Sequence changes in a nanobody modelled against a Clostridiaceae helix-turn-helix protein

The target is a helicase helix-turn-helix domain-containing protein from Clostridiaceae, and the sequence used may represent a single domain of it. The site lies mainly in its C-terminal half, on helices and adjoining loops that mix charged and hydrophobic side chains. All structures and all effects on binding described here come from computation, not experiment.

Target: MAGEKRKKVIIDNETRKVDEIAIDMLKNNIKIDEVSKEIEVSISTILGYVTDYIKEFGENGFNINLNDFYNEEEEETILKAINKVGYEKISLIKKELPDYIKYEAIRAVILKEFFKA

Starting binder, a 121-residue nanobody (VHH): QVQLVESGGGLVQAGGSLRLSCAASGRIPRFYFTGWFRQAPGKEREFVAVVSYSGDDTDYAHSVKGRFTISRDNAKNTVYLQMNSLKPEDTAVYYCAVAVPSGGGYKVEYWGQGTQVTVSS

A model of the two together, with the target as the first chain:
């Protein structure tokens, strides 16, 4: 894995937030694992950035296969947990779930619900 | 992106019944609850009832429990509020809402335009 995680990156004479860079790279068809390595941010965090973007702007067109992160049983279990505690605090959702369900799966399920069918 | 259209409001005598409908246009994430809030003149908007996407989980305000029943028909993308044994204090504008659990309550993501319910003595 590339070095340290970062919240802010300076590009040229302007400061761009890491989430804006991640979104730009994904829209240019860079795979999420490569984005993660390049900007030194976890895949789970990047899925969160995409969710926030889609909620604000409603755009699709991201090159992410969300089904890679969970199976149908995990999806159902995650949706039930979200019905109990909401989706805004990911750690609360994680506490309702078996340990083998990773943050990436939770994030991917949430993101899928905001994608168009 | 989601529009909520209420119907079924009107004038009814105390003790009577009404059925409100909320038809949703657009896709609602399956982890949202859909339901009803109401606002009487001069008062704050208050929670009435919600139902989960599956229909398995419901929640009611204490003041309506036993008199109101919330249900949904996912084929029609519609949520219903059956209001029985209506009282003058039930008079309000009823708003359809799409919400998510937050901090022991619900955070509303989308509101409908509201439908008037008037209960006369």
């Amino acid at each position: 894995m590339a070095g340290e995680k970062r919240k802010k990156v300076i590009i040229d004479n302007e400061t761009r937030k890491v989430d804006e860079i991640a979104i730009d790279m994904l829209k240019n068809n860079i795979k999420i694992d490569e984005v993660s390595k390049e900007i030194e941010v976890s895949i789970s965090t990047i899925l969160g950035y995409v969710t926030d973007y889609i909620k604000e702007f409603g755009e699709n067109g991201f090159n992410i296969n969300l089904n890679d992160f969970y199976n149908e049983e995990e999806e159902e279990t995650i949706l039930k947990a979200i019905n109990k505690v909401g989706y805004e605090k990911i750690s609360l959702i994680k506490k309702e779930l078996p340990d083998y369900i990773k943050y990436e799966a939770i994030r991917a399920v949430i993101l899928k619900e905001f994608f168009k069918a | 992106q989601v529009q909520l259209v209420e119907s079924g409001g009107g004038l009814v005598q105390a003790g009577g019944s009404l059925r409100l409908s909320c038809a949703a246009s657009g896709r609602i994430p399956r982890f949202y609850f859909t339901g009803w809030f109401r606002q009487a003149p001069g008062k704050e908007r208050e929670f009435v009832a919600v139902v989960s996407y599956s229909g398995d989980d419901t929640d009611y305000a204490h003041s309506v429990k036993g008199r109101f029943t919330i249900s949904r028909d996912n084929a029609k993308n519609t949520v219903y509020l059956q209001m029985n044994s209506l009282k003058p204090e039930d008079t309000a504008v009823y708003y359809c809402a799409v919400a998510v659990p937050s901090g022991g309550g619900y955070k509303v993501e989308y509101w409908g335009q509201g439908t008037q319910v008037t209960v006369s003595s």

Residues are numbered sequentially along each chain, not by an antibody scheme. Every change is made in the binder, and each round is compared with the parent sequence, meaning the best design up to that point.

Round 1. The P29S+R30Y+Y32L+S102R variant is predicted to bind far more weakly than the parent sequence. In the parent's CDR1, P29 rests on target E113 and F114, R30 forms salt bridges with target E75 and E113, and Y32 hydrogen-bonds to target Y87. S102 in CDR3 only grazes target E88. The variant cannot be placed reliably on the target, and the loss cannot be assigned to any one change.

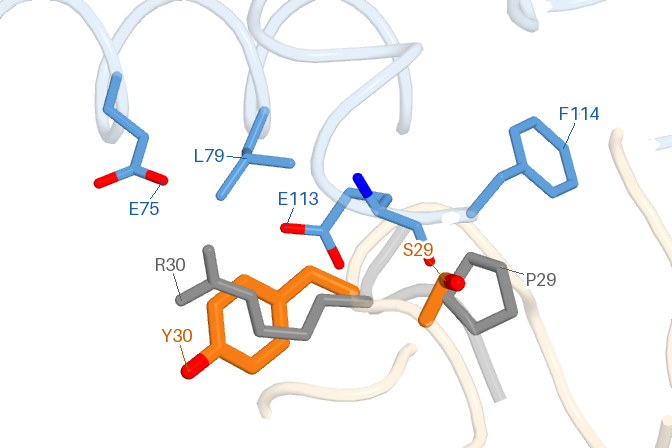
R30Y and P29S laid onto the parent's pose near target E75, L79, E113 and F114, with old side chains gray, new ones orange and target residues blue. Only one of the repeated predictions is pictured each time, with dashes for its possible hydrogen bonds; the text counts only contacts that most of the models share.

Round 2. Versus the parent sequence, R30L is expected to bind much worse. Leucine cannot reproduce the arginine's salt bridges to target E75 and E113, and no dependable binding mode emerges. Pairing with these acidic residues apparently outweighs any repulsion between the arginine and nearby target K112.

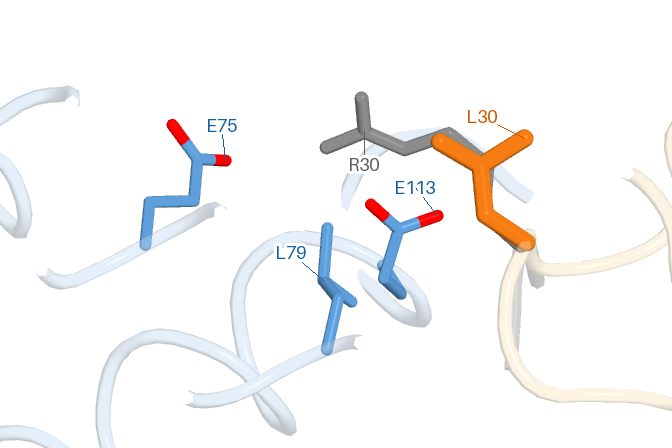
R30L with target E75, L79 and E113.

Round 3. The binder with F31R is a far weaker predicted hit than the parent sequence. F31 in CDR1 sits in a largely hydrophobic patch formed by target L79, I82, Y87, I110, E113 and F114. The variant's position is uncertain, plausibly because burying a charge among these side chains is costly even with E113 close by.

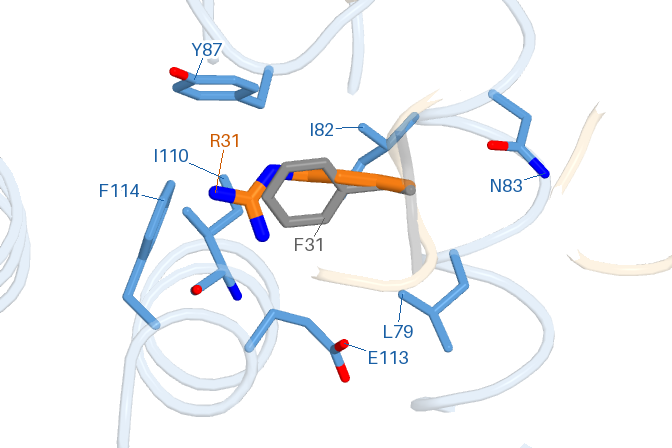
R31 of the F31R variant laid onto the parent's pose among target L79, I82, Y87, I110, E113 and F114.

Round 4. With F31V in the binder, predicted affinity for the target rises. Valine keeps the contacts with target I82, Y87, E113 and F114 but no longer reaches L79 or I110, and binder R27 stops packing against E113. Lost contacts do not explain a gain, although a compact hydrophobic residue may let the loop settle more comfortably. F31V is carried forward.

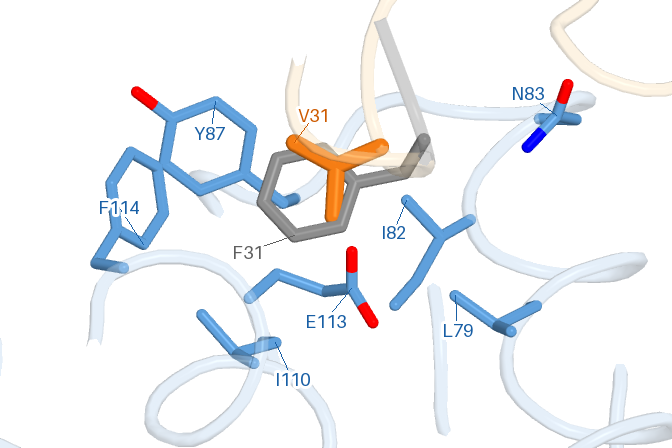
F31V with target L79, I82, Y87, I110, E113 and F114.

Round 5. The computed effect of P101W on binding is unfavorable. P101 in CDR3 lies along target K84, V85 and G86, whereas tryptophan touches only V85. The small proline ring seems to follow this helix end and loop more closely than the bulky indole does.

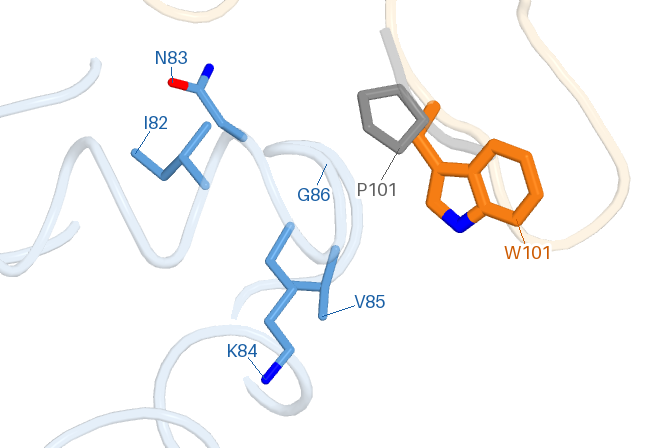
P101W beside target K84, V85 and G86.

Round 6. According to the structural model, Y32L decreases binding. Y32 now lies against both target Y87 and F114, and leucine retains only Y87. New contacts from binder V100 to target G86 and from binder E109 to target Y87 do not compensate, which suggests that an aromatic ring better suits this aromatic pair.

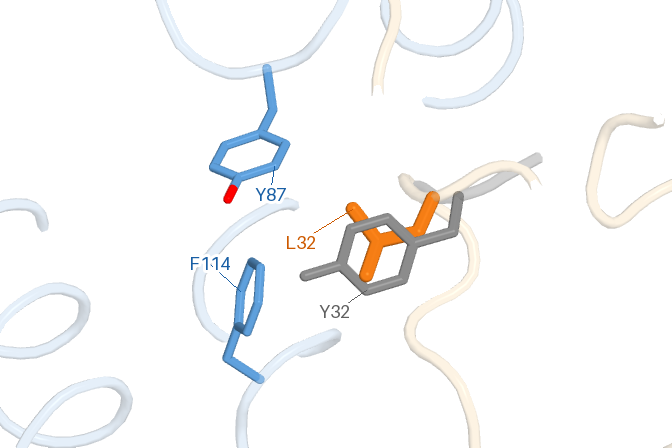
Y32L with target Y87 and F114.

Round 7. The modelled interaction of the E109K variant loses much of the parent sequence's strength. E109 in CDR3 is close to target E88, so reversing its charge might seem to relieve a repulsion, yet the variant has no well-defined pose. The parent's contacts do not account for this result.

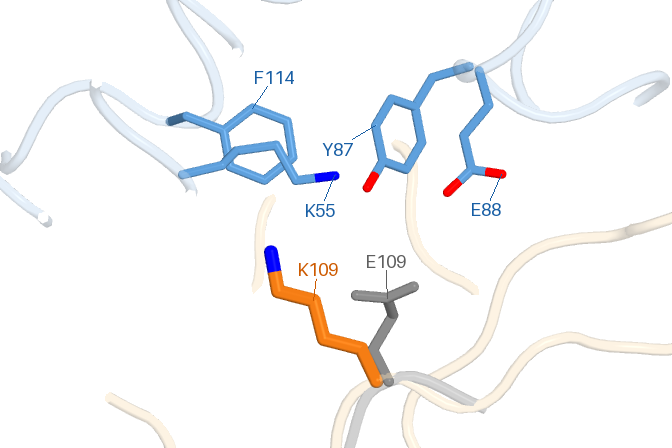
E109K laid onto the parent's pose near target K55, Y87, E88 and F114.

Round 8. Versus the parent sequence, S52D is predicted to bind better. Serine and aspartate at this CDR2 position both make only marginal contact with target N83, but the neighboring binder Y53 gains a hydrogen bond to target E76. The benefit may therefore be indirect, arising from how the loop sits. S52D is carried forward alongside F31V.

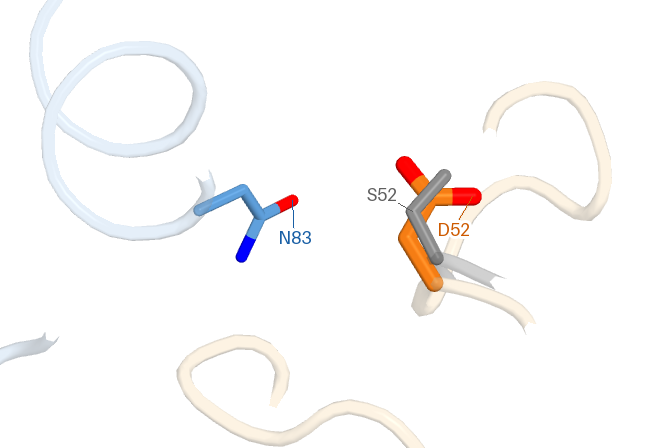
S52D next to target N83.

Round 9. The binder with P101W, now on the S52D background, is a comparable predicted hit to the parent sequence. Tryptophan again keeps only target V85. This time binder D52 forms a salt bridge with target K80 and packs against N83, and binder S54 hydrogen-bonds to K80, while binder Y53 leaves N83. The CDR2 gains may offset the poorer fit in CDR3. The change is not retained.

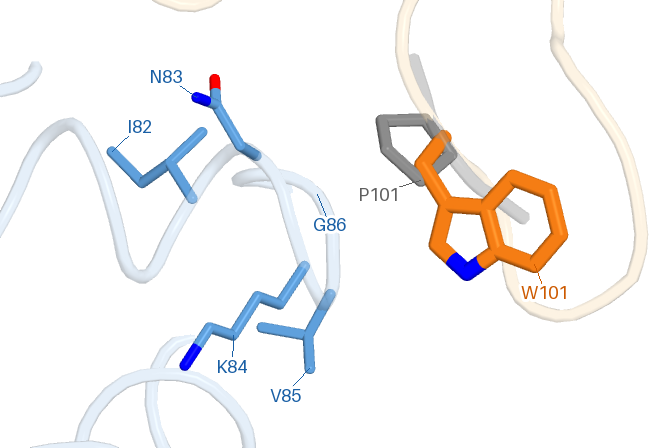
P101W with target K84, V85 and G86.

Round 10. When Y32W is introduced, predicted affinity falls sharply. In the current parent, Y32 hydrogen-bonds to target Y87 and packs against both Y87 and F114. The variant cannot be positioned with confidence, so aromatic character alone appears insufficient. The indole may be too large, and it lacks the tyrosine hydroxyl.

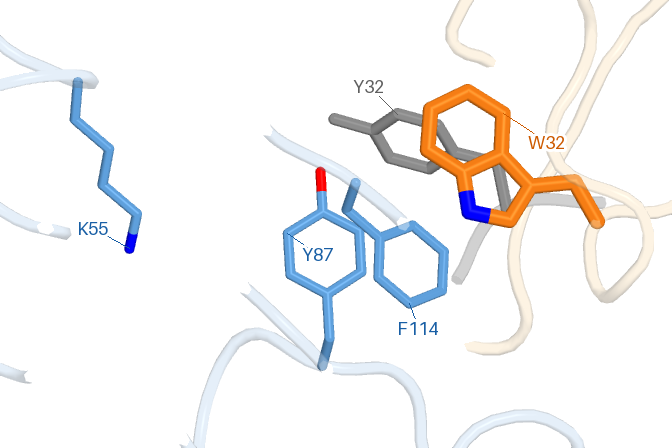
Y32W with target K55, Y87 and F114.

Round 11. Y32K is computed to be strongly unfavorable for binding. A flexible, charged side chain replaces the ring that lies against target Y87 and F114, and the model finds no reliable arrangement. Loss of ring packing is a likely cause, perhaps compounded by the positive charge of target K55.

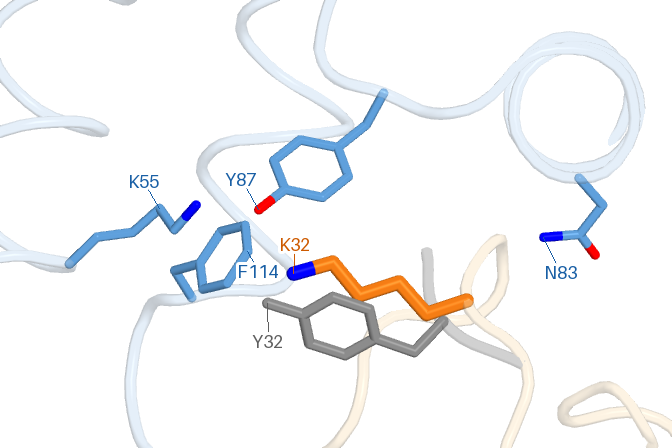
Y32K laid onto the parent's pose near target K55, N83, Y87 and F114.

Round 12. In the model, D52Y decreases binding to the target. Tyrosine packs against target N83 and hydrogen-bonds to the backbone of target L79, where aspartate hardly makes contact. Binder D57 also gains a hydrogen bond to N83, while binder Y53 loses its packing there. The added contacts do not explain the decline, but a small acidic residue may be better suited to the neighborhood of target K80.

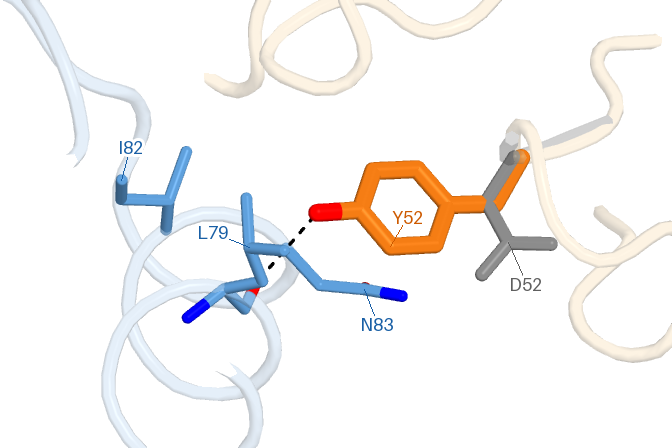
D52Y with target L79, I82 and N83.

Round 13. The predicted interaction of the Y32V variant is far weaker than that of the parent sequence. Valine is probably too short to span target Y87 and F114, its side chain cannot hydrogen-bond, and no trustworthy pose results. Together with the leucine, tryptophan and lysine variants, this points to a need for tyrosine's particular shape.

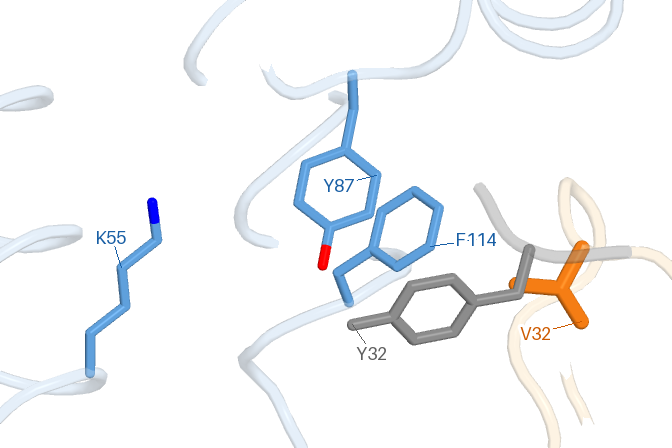
Y32V with target K55, Y87 and F114.

Round 14. Versus the parent sequence, R27S is expected to bind about equally well. R27 in CDR1 forms a salt bridge with target E113 and hydrogen-bonds to the backbone of E113 and F115, whereas serine makes no persistent contact. These interactions evidently add little, perhaps because binder R30 already pairs with E113. The parent keeps R27.

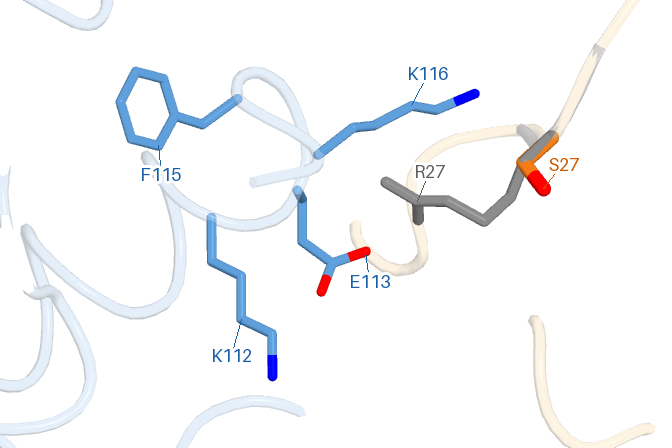
R27S near target K112, E113, F115 and K116.

Round 15. The binder with F33W+D56T+V100Y+P101W is a stronger predicted hit than the parent sequence. In CDR1, W33 keeps phenylalanine's packing on target N83 and adds a hydrogen bond to its backbone. In CDR3, Y100 retains target Y87 and extends to E88 with packing and a hydrogen bond, binder E109 is no longer close to E88, and W101 again touches only V85. In CDR2, T56 hydrogen-bonds to target K80, where D56 had no stable contact. K80 also gains salt bridges from binder D52 and D57 and a hydrogen bond from binder S54. No single change can be credited, and all four are carried forward.

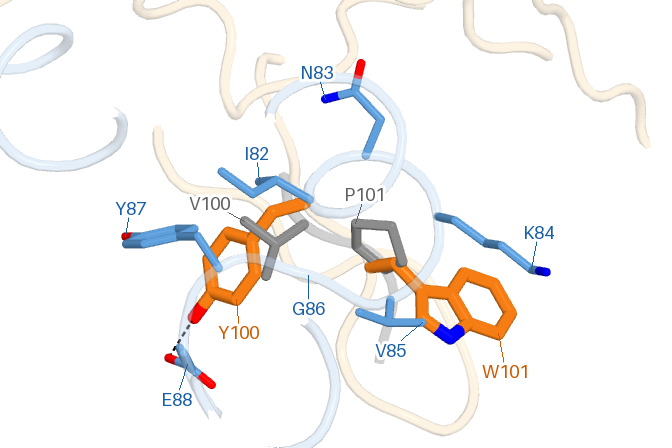
P101W and V100Y along target K84, V85, G86, Y87 and E88.

Round 16. With W33Y in the binder, predicted affinity falls. Tyrosine still packs against target N83 but loses the backbone hydrogen bond, and the salt bridge between binder D57 and target K80 disappears. This suggests that the indole NH is well placed to reach the backbone in a way that the tyrosine hydroxyl is not.

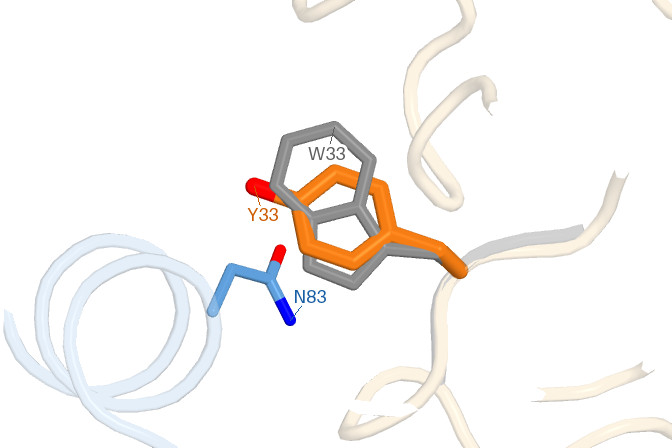
W33Y against target N83.

Round 17. The computed effect of P29L+Y32D+W33A+W101N is highly unfavorable. The changes remove the rings that contact target E113 and F114 (P29), Y87 and F114 (Y32), N83 (W33) and V85 (W101), and the complex is no longer modelled with confidence. Rounds at positions 32 and 33 make those changes likely contributors, but their shares are unresolved.

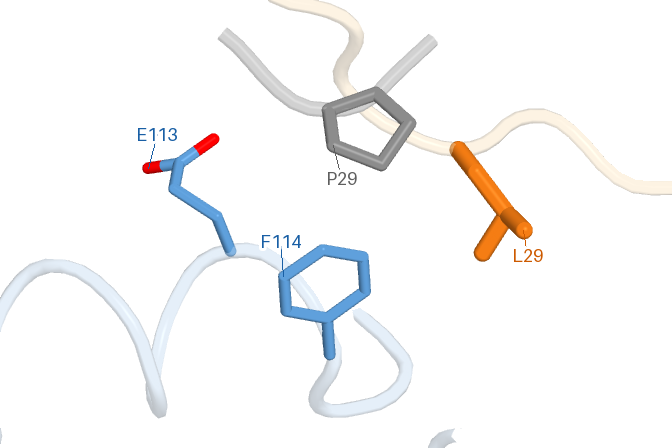
P29L laid onto the parent's pose beside target E113 and F114.

Round 18. According to the structural model, P29Y+R30K+Y32H+Y100V greatly decreases binding. The changes disturb P29 against target E113 and F114, R30 between target E75 and E113, Y32 against target Y87 and F114, and Y100 against target Y87 and E88. No reliable pose remains. Lysine preserves the charge at position 30, but this combination cannot show whether it could replace arginine on its own.

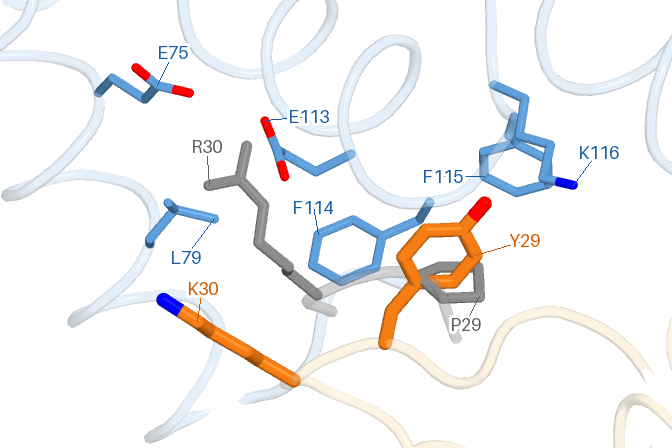
R30K and P29Y with target E75, L79, E113 and F114.

The best design overall is that of round 15, which carries F31V+F33W+S52D+D56T+V100Y+P101W. It is predicted to bind far better than the starting nanobody, and its interface is modelled with confidence.

Final binder: QVQLVESGGGLVQAGGSLRLSCAASGRIPRVYWTGWFRQAPGKEREFVAVVDYSGTDTDYAHSVKGRFTISRDNAKNTVYLQMNSLKPEDTAVYYCAVAYWSGGGYKVEYWGQGTQVTVSS

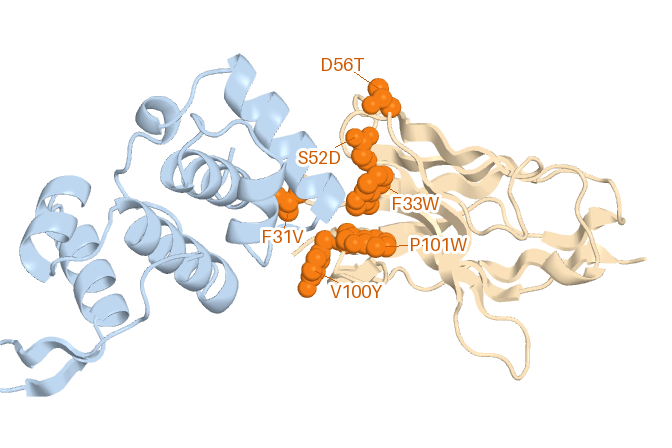
The final complex, with the target pale blue, the binder pale orange and side chains that differ from the start shown as orange spheres.

For this target, the predictions favor an interface anchored by binder CDR1: arginine at 30 to pair with target E75 and E113, a compact hydrophobic residue at 31 against target I82, Y87 and F114, tyrosine at 32 against Y87 and F114, and tryptophan at 33 to reach the backbone of target N83. In CDR2 they favor aspartate at 52, within a group of acidic and hydroxyl side chains surrounding target K80. T56, Y100 and W101 are supported only as part of a combination, and W101 alone brings no predicted gain. Binder R27 appears dispensable, while P29 is never tested alone. The predictions argue against leucine at 30, a positive charge at 31, any of the tested replacements for Y32, tyrosine at 33 or 52, and lysine at 109.